Nanobody design against a RelE/ParE family toxin

The target was a bacterial RelE/ParE family toxin from a type II toxin-antitoxin system: MRTPTFTTRARRDLAEDHAYIEAENPLAADRFALDIFNKIESIAALGLSGVSRSGYGAGLRSIAYRERVIFFRVDENELTVLRVLHGHQDISANDFKQEEN

The starting binder was a 123-residue nanobody: EVQLLESGGGEVQPGGSLRLSCAASGFIVRVGLVSWYRQAPGKQREWVSTIQFFEPIQYAESVKGRFTISRDNAKNTLYLQMSSLRAEDTAVYYCAKLRLGSNPENPERVQYWGQGTLVTVKP

Predicted structure:
């Protein structure tokens, strides 16, 4: 069974998004987070390909869900979530640089 | 309103086992950052263990291999299975919720505390 892994930036995206929603409605923030986590798990389990985003980085793929775009990469043994961004954000290759150390 | 209600404390002999429960309401345990802390008489409250969705489960060095944190998502409940208990494990144990991404090792980061449940390991 493939378990998704998360980059430091992806974990930050998820935490910041949750905190934003939680400020107004904690249970709604949890429900939304649960929906996103379940979607990421199904991408990994079902091997969903999404849309190629090689213009932002080699092997990068995306799936839109619930006004977010989930950016990920798949290799033989692992699905790595790189970012979870709002669907209306300006997006550049710089958004996908991993933090060192 | 977030509430955390601990239970399962009691007296045990050295080497014994207990399972602590923390019934949660007002948030979803599966997606939360939830932790156990403990406070021995006359000491500062210290971190014991943490579970959150996108990080590995973490344990304080003093309890690794003896304590297991877990959750039951259907019951929205956090557990701490304690085994090989020692006199130094005697403390009030607290369930806690933190904001996602927080460093749980600092108790000052806790958003919500439970009321605590006493564990006494007899000498």
């Amino acid at each position: 069974m493939r378990t998704p892994t998360f980059t430091t930036r992806a974990r930050r995206d998820l935490a910041e998004d949750h905190a934003y929603i939680e400020a107004e409605n904690p249970l709604a923030a949890d429900r939304f987070a649960l929906d996103i986590f379940n979607k990421i798990e199904s991408i990994a389990a079902l091997g969903l390909s999404g849309v190629s985003r090689s213009g932002y980085g080699a092997g990068l793929r995306s799936i839109a869900y619930r006004e977010r775009v989930i950016f990920f990469r798949v290799d033989e043994n692992e699905l790595t979530v790189l970012r979870v961004l709002h669907g209306h954000q300006d997006i550049s290759a710089n958004d996908f640089k991993q933090e060192e150390n | 309103e977030v509430q955390l209600l601990e239970s399962g404390g009691g007296e045990v002999q050295p080497g014994g086992s207990l399972r602590l429960s923390c019934a949660a309401s007002g948030f979803i345990v599966r997606v939360g950052l939830v932790s156990w802390y403990r406070q021995a008489p006359g000491k500062q409250r210290e971190w014991v263990s943490t579970i959150q969705f996108f990080e590995p489960i973490q344990y304080a060095e003093s309890v690794k291999g003896r304590f297991t944190i877990s959750r039951d998502n259907a019951k929205n409940t956090l557990y701490l299975q304690m085994s090989s208990l020692r006199a130094e494990d005697t403390a009030v144990y607290y369930c806690a919720k933190l904001r996602l991404g927080s460093n749980p090792e600092n108790p000052e980061r806790v958003q919500y505390w439970g009321q605590g449940t006493l564990v006494t390991v007899k000498p």

The site was largely helical, with a hydrophobic surface around target L34 and F37, charges at R11, E22, D30 and E41, and a strand at P4 to F6. In the binder's CDR1, the I28 backbone hydrogen-bonded to target D30, R30 reached target N38 and E41, and V31 rested against target D30, A33, L34 and F37. In CDR2, F53 and F54 covered target F37, while E55 paired with target R11. In CDR3, K97 and R99 formed salt bridges to target E22, and L100 lay against target A15 and H18.

Numbering runs sequentially along each chain and follows no antibody scheme. All structures and binding changes came from a computational model, and none was measured. Each candidate was compared with its parent, the best design up to that point.

For Q to E at position 52, the predicted effect on binding was neutral. Neither side chain at this CDR2 position made a lasting target contact, so the new charge apparently had no partner. The parent was kept.

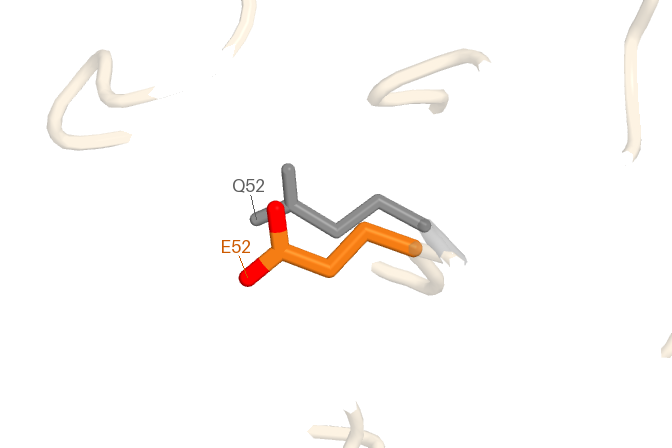
Q to E at position 52, with the old side chain gray and the new one orange; target residues, blue in close-ups, are too distant to appear here. Each close-up shows one of several predicted models, with close polar atoms joined by dashes; the description keeps to bonds found in a majority of the models.

F to N at position 27 was computed to be strongly negative for binding and was dropped. This CDR1 phenylalanine had only grazed target L27 and D30, yet the candidate could not be placed reliably on the target. Such light contacts do not explain the loss.

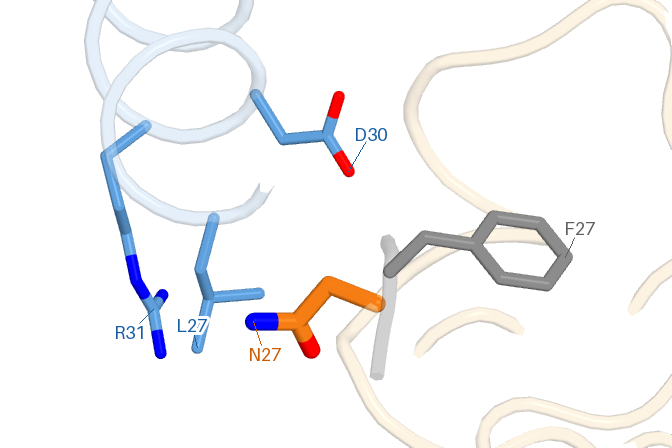
F to N at position 27, overlaid on the parent's pose, with target L27, D30 and R31.

The candidate with V to K at position 31 and F to V at position 53 was predicted to bind much more loosely. It had no dependable pose and was discarded. Both original residues had touched target F37, so a charge on that hydrophobic surface, the loss of a ring, or both may have been responsible.

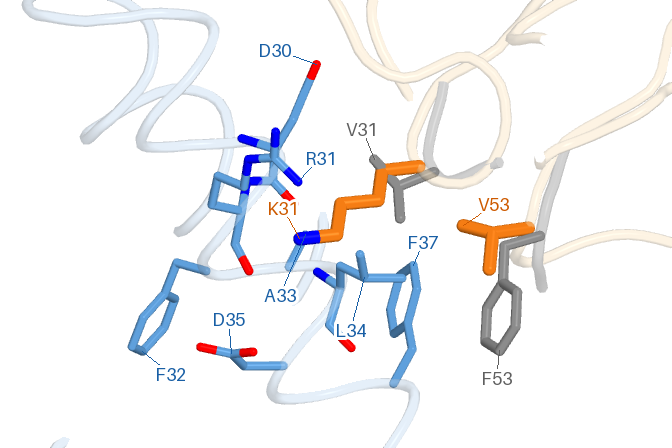
V to K at position 31 and F to V at position 53, overlaid on the parent's pose, with target residues including D30, A33, L34 and F37.

The modelled effect of F to K at position 27 was highly unfavorable, and the parent stood. As with asparagine, light contact with target L27 and D30 gave way to an uncertain placement. A polar side chain here may unsettle CDR1.

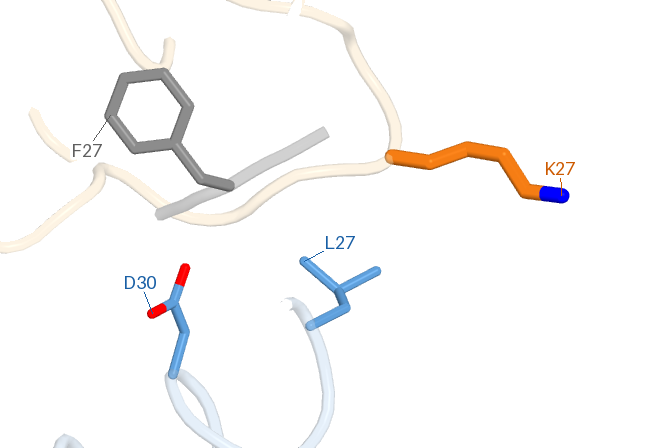
F to K at position 27, overlaid on the parent's pose, with target L27 and D30.

F to A at position 27 was predicted to be inconsequential and was not kept. Alanine brushed target L27 and D30 as phenylalanine had, and binder I28 gained contact with target L34. The ring thus seemed dispensable, suggesting that polarity had been the trouble with asparagine and lysine.

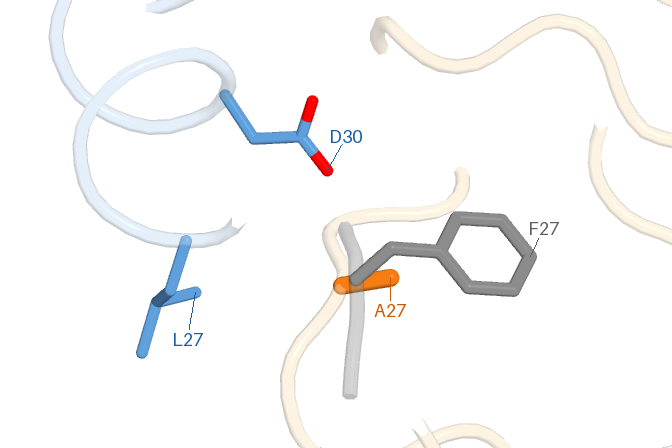
F to A at position 27, with target L27 and D30.

For L to F at position 98, the predicted verdict was favorable, and this candidate became the parent. Neither residue held a steady target contact, and the salt bridge from binder K97 to target E22 disappeared. The contacts do not account for the gain, though an indirect effect on CDR3 shape is possible.

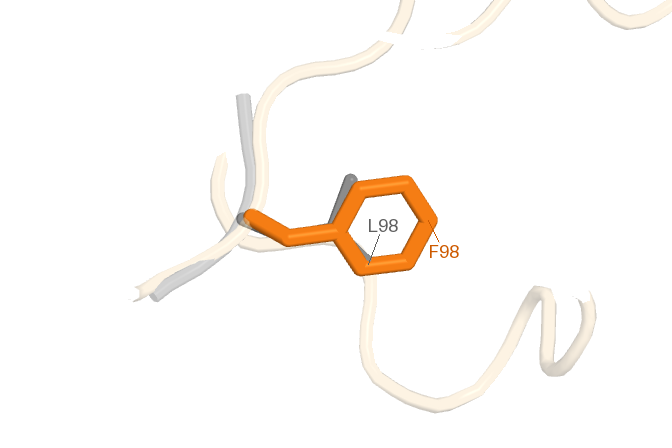
L to F at position 98, with no target residue near enough to draw.

Together, R to N at position 99 and G to W at position 101 left computed binding about level, so neither was retained. Position 99 only skimmed target E22 in both parent and candidate. Where glycine had grazed target A15, tryptophan lay against target F6, R11, L14 and F37. Binder F54 gained contacts and K97 regained its salt bridge, while E55 stopped packing against target R11. A broader interface did not by itself improve the prediction.

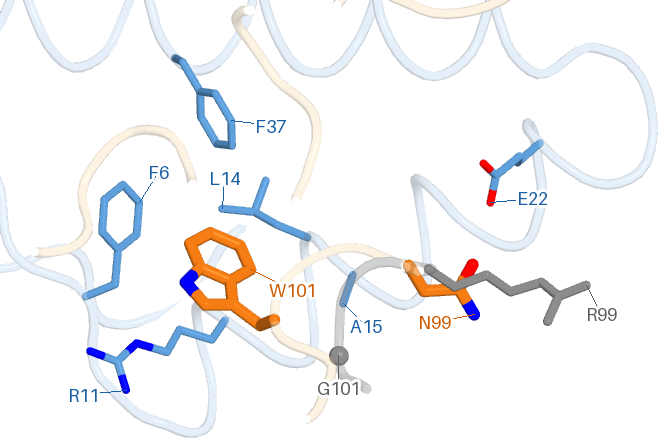
R to N at position 99 and G to W at position 101, with target F6, R11, L14, A15, E22 and F37.

The sequence with R to A at position 99 and G to V at position 101 was expected to bind more loosely and was set aside. Alanine gave up the faint contact with target E22, while valine met target R11 and A15. Removing a positive charge near target E22 or restricting the flexible glycine position could each explain the decline.

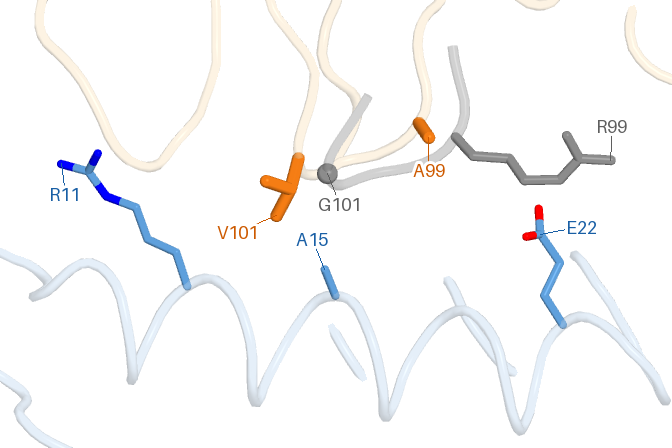
R to A at position 99 and G to V at position 101, with target R11, A15 and E22.

The modelled effect of F to I at position 53 with E to R at position 55 was favorable, and both were carried forward. Isoleucine preserved the contact with target F37. Arginine still lay against target R11 but replaced a salt bridge with neighboring like charges, and binder R30 lost its bridge to target E41. These changes would ordinarily be costs, so the improvement remains unexplained.

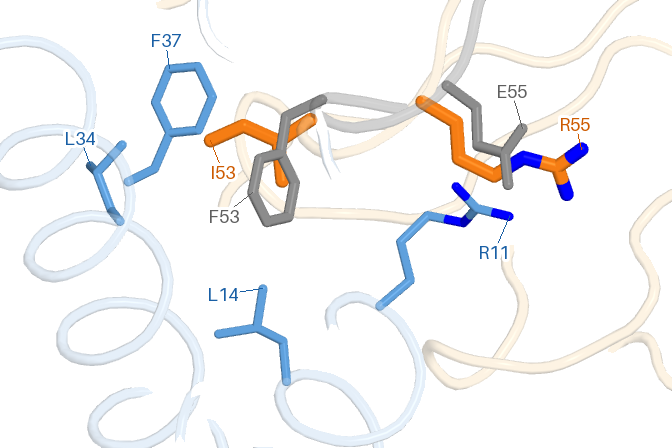
F to I at position 53 and E to R at position 55, with target R11, L14, L34 and F37.

F to K at position 54 was predicted to be severely detrimental and was rejected. The ring had nestled among target F6, R11, L14 and F37. Lysine still touched target F6 and F37, and added a backbone hydrogen bond with target R11 and a salt bridge to E41. These polar bonds apparently could not replace an aromatic ring in mostly hydrophobic surroundings.

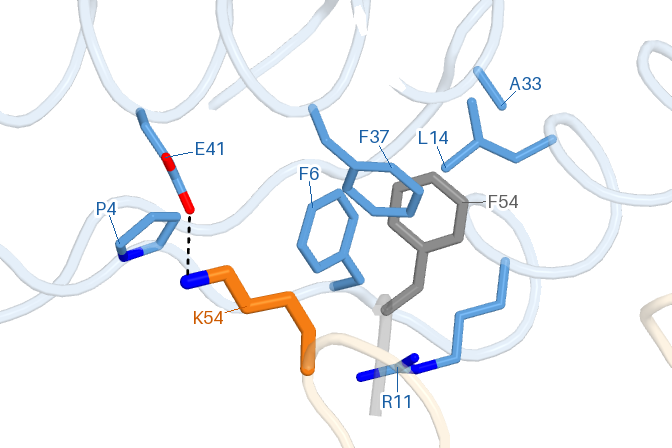
F to K at position 54, with target residues including F6, R11, L14, F37 and E41.

For G to W at position 26 with V to Y at position 31, the computed verdict was strongly unfavorable, leaving the parent in place. Glycine had lightly touched target L27, and valine had sat against target D30 and L34. No reliable pose emerged with the larger residues. Crowding around CDR1 is plausible, but neither substitution was tested alone.

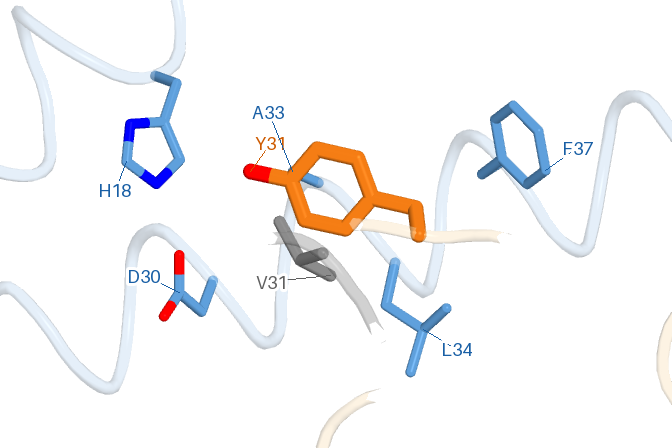
V to Y at position 31, with target H18, D30, A33, L34 and F37.

I to Q at position 53 with R to W at position 55 was computed to be positive for binding, giving a new parent. Glutamine stayed against target F37 and added a hydrogen bond to target E41. Tryptophan removed the like charge beside target R11 and spread across target F6, T7, T8 and R11. Binder R30 recovered its bonds to target N38 and E41, while F54 lost contact with target R11 and L14. Either substitution could have supplied the gain.

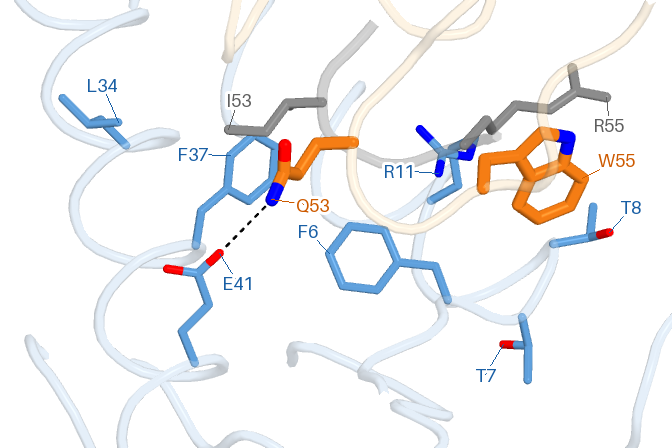
I to Q at position 53 and R to W at position 55, with target F6, T7, T8, R11, L34, F37 and E41.

On this parent, the candidate with F to N at position 27 was predicted to bind far more loosely and was dropped. Phenylalanine had grazed target D30, whereas asparagine settled against target L34. Binder I28 lost both its packing and its backbone hydrogen bond with target D30. New contacts from binder L100 and Q111 did not compensate, consistent with a polar residue disturbing CDR1.

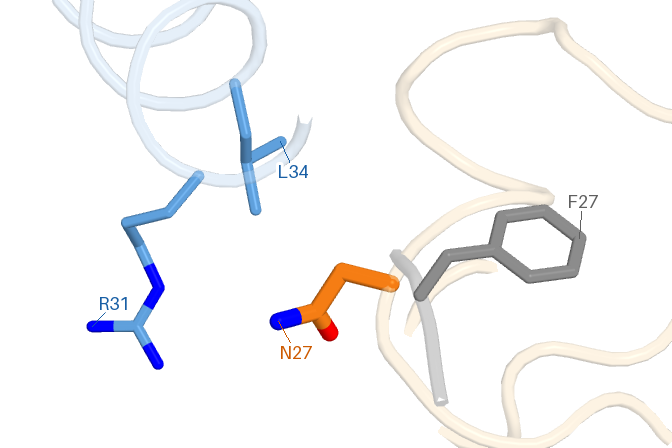
F to N at position 27, with the parent overlaid on the new pose, beside target R31 and L34.

The modelled effect of Q to F at position 53 was unfavorable, so glutamine stayed. Phenylalanine still covered target F37 but could not hydrogen-bond to target E41, and binder R30 lost its bond to target N38. This single substitution suggested that the amide contributed something that packing alone did not.

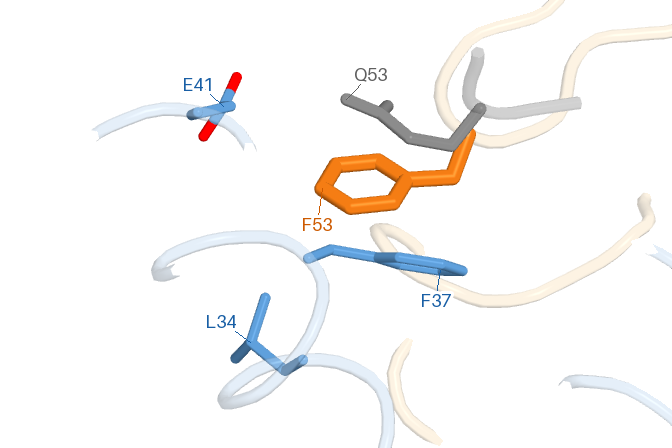
Q to F at position 53, with target L34, F37 and E41.

Q to E at position 52, repeated on the current parent, was predicted to be beneficial and was adopted. Glutamine by now touched and hydrogen-bonded to target R11, and glutamate turned that bond into a salt bridge. Binder S102 also gained a backbone hydrogen bond to target R11. The once neutral substitution probably helped because the intervening changes had brought a partner within reach.

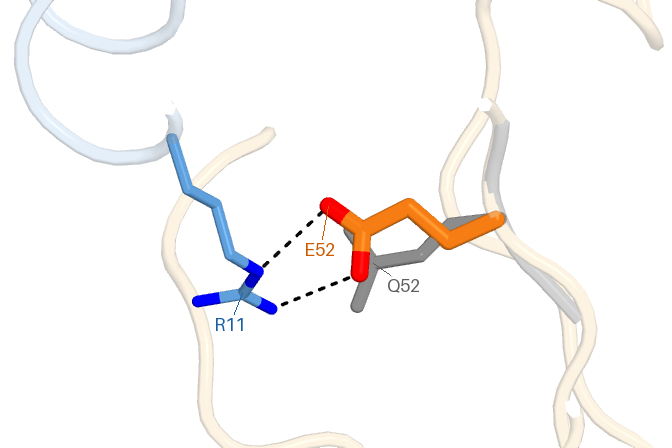
Q to E at position 52, with target R11.

For F to I at position 54, the predicted verdict was strongly unfavorable, and phenylalanine was retained. In the parent it contacted target P4, T5, F6, F37, I40 and E41, with a backbone-to-backbone hydrogen bond to F6. Isoleucine reached only target F6, R11 and F37 and lacked that bond, while binder W55 lost contact with target F6 and T7. Hydrophobicity alone seemed insufficient without the ring's size and shape.

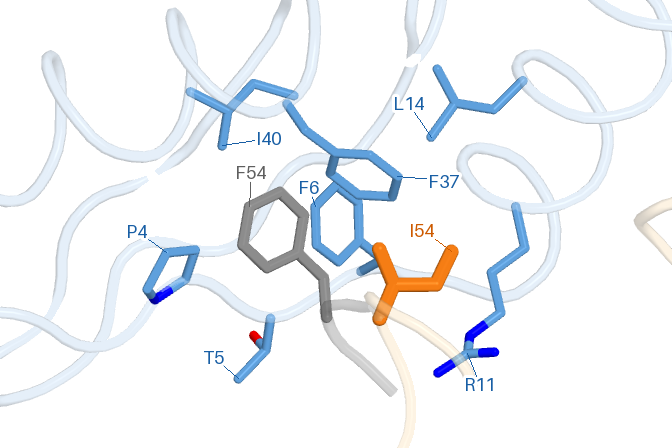
F to I at position 54, with target P4, T5, F6, R11, L14, F37 and I40.

F to H at position 27 with I to L at position 28 was computed to be negative for binding and was not kept. Histidine grazed target D30 much as phenylalanine had. Leucine lost isoleucine's backbone hydrogen bond to target D30 and only brushed target D30 and L34, while binder V31 lost contact with target F37. Either the added polarity or the altered branching may have shifted CDR1.

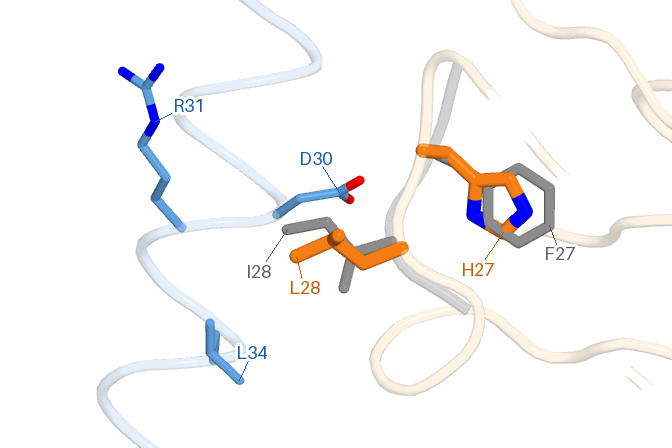
F to H at position 27 and I to L at position 28, with target D30, R31 and L34.

The best design overall carried Q to E at position 52, F to Q at position 53, E to W at position 55 and L to F at position 98. It had a confidently modelled interface and was predicted to bind far better than the starting nanobody.

Its sequence was: EVQLLESGGGEVQPGGSLRLSCAASGFIVRVGLVSWYRQAPGKQREWVSTIEQFWPIQYAESVKGRFTISRDNAKNTLYLQMSSLRAEDTAVYYCAKFRLGSNPENPERVQYWGQGTLVTVKP

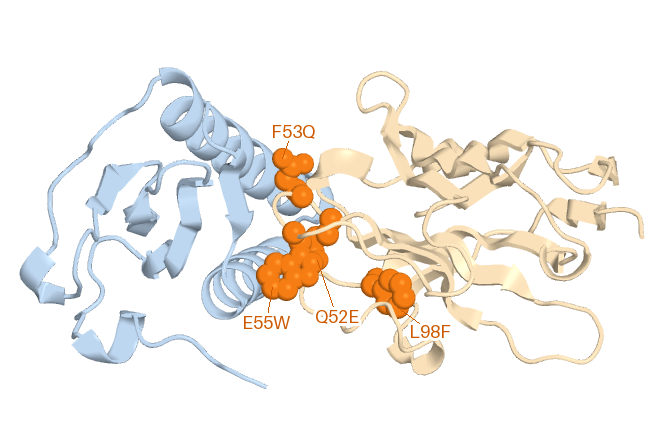
The final complex, with the target pale blue, the binder pale orange and the side chains that differ from the start as orange spheres.

Against this target, the predictions favored a CDR2 built around an aromatic F54, seated between the target's strand and F37. They also favored glutamine at binder position 53, touching target F37 while bonding to E41, and an acidic residue at 52 once target R11 was within reach. Tryptophan at 55 extended the interface over target F6 to T8, though its contribution was never isolated. Phenylalanine at 98 helped without steady contact.

The rest of the modelled interface relied on the binder's I28 backbone at target D30, R30 at target N38 and E41, and the small hydrophobic V31 against target L34 and F37. In CDR3, positively charged R99 met target E22, and nonpolar L100 met target A15 and H18. The predictions argued against lysine or isoleucine at binder position 54, polar residues at 27 and, on the evidence of paired substitutions only, charged or bulky residues at 31.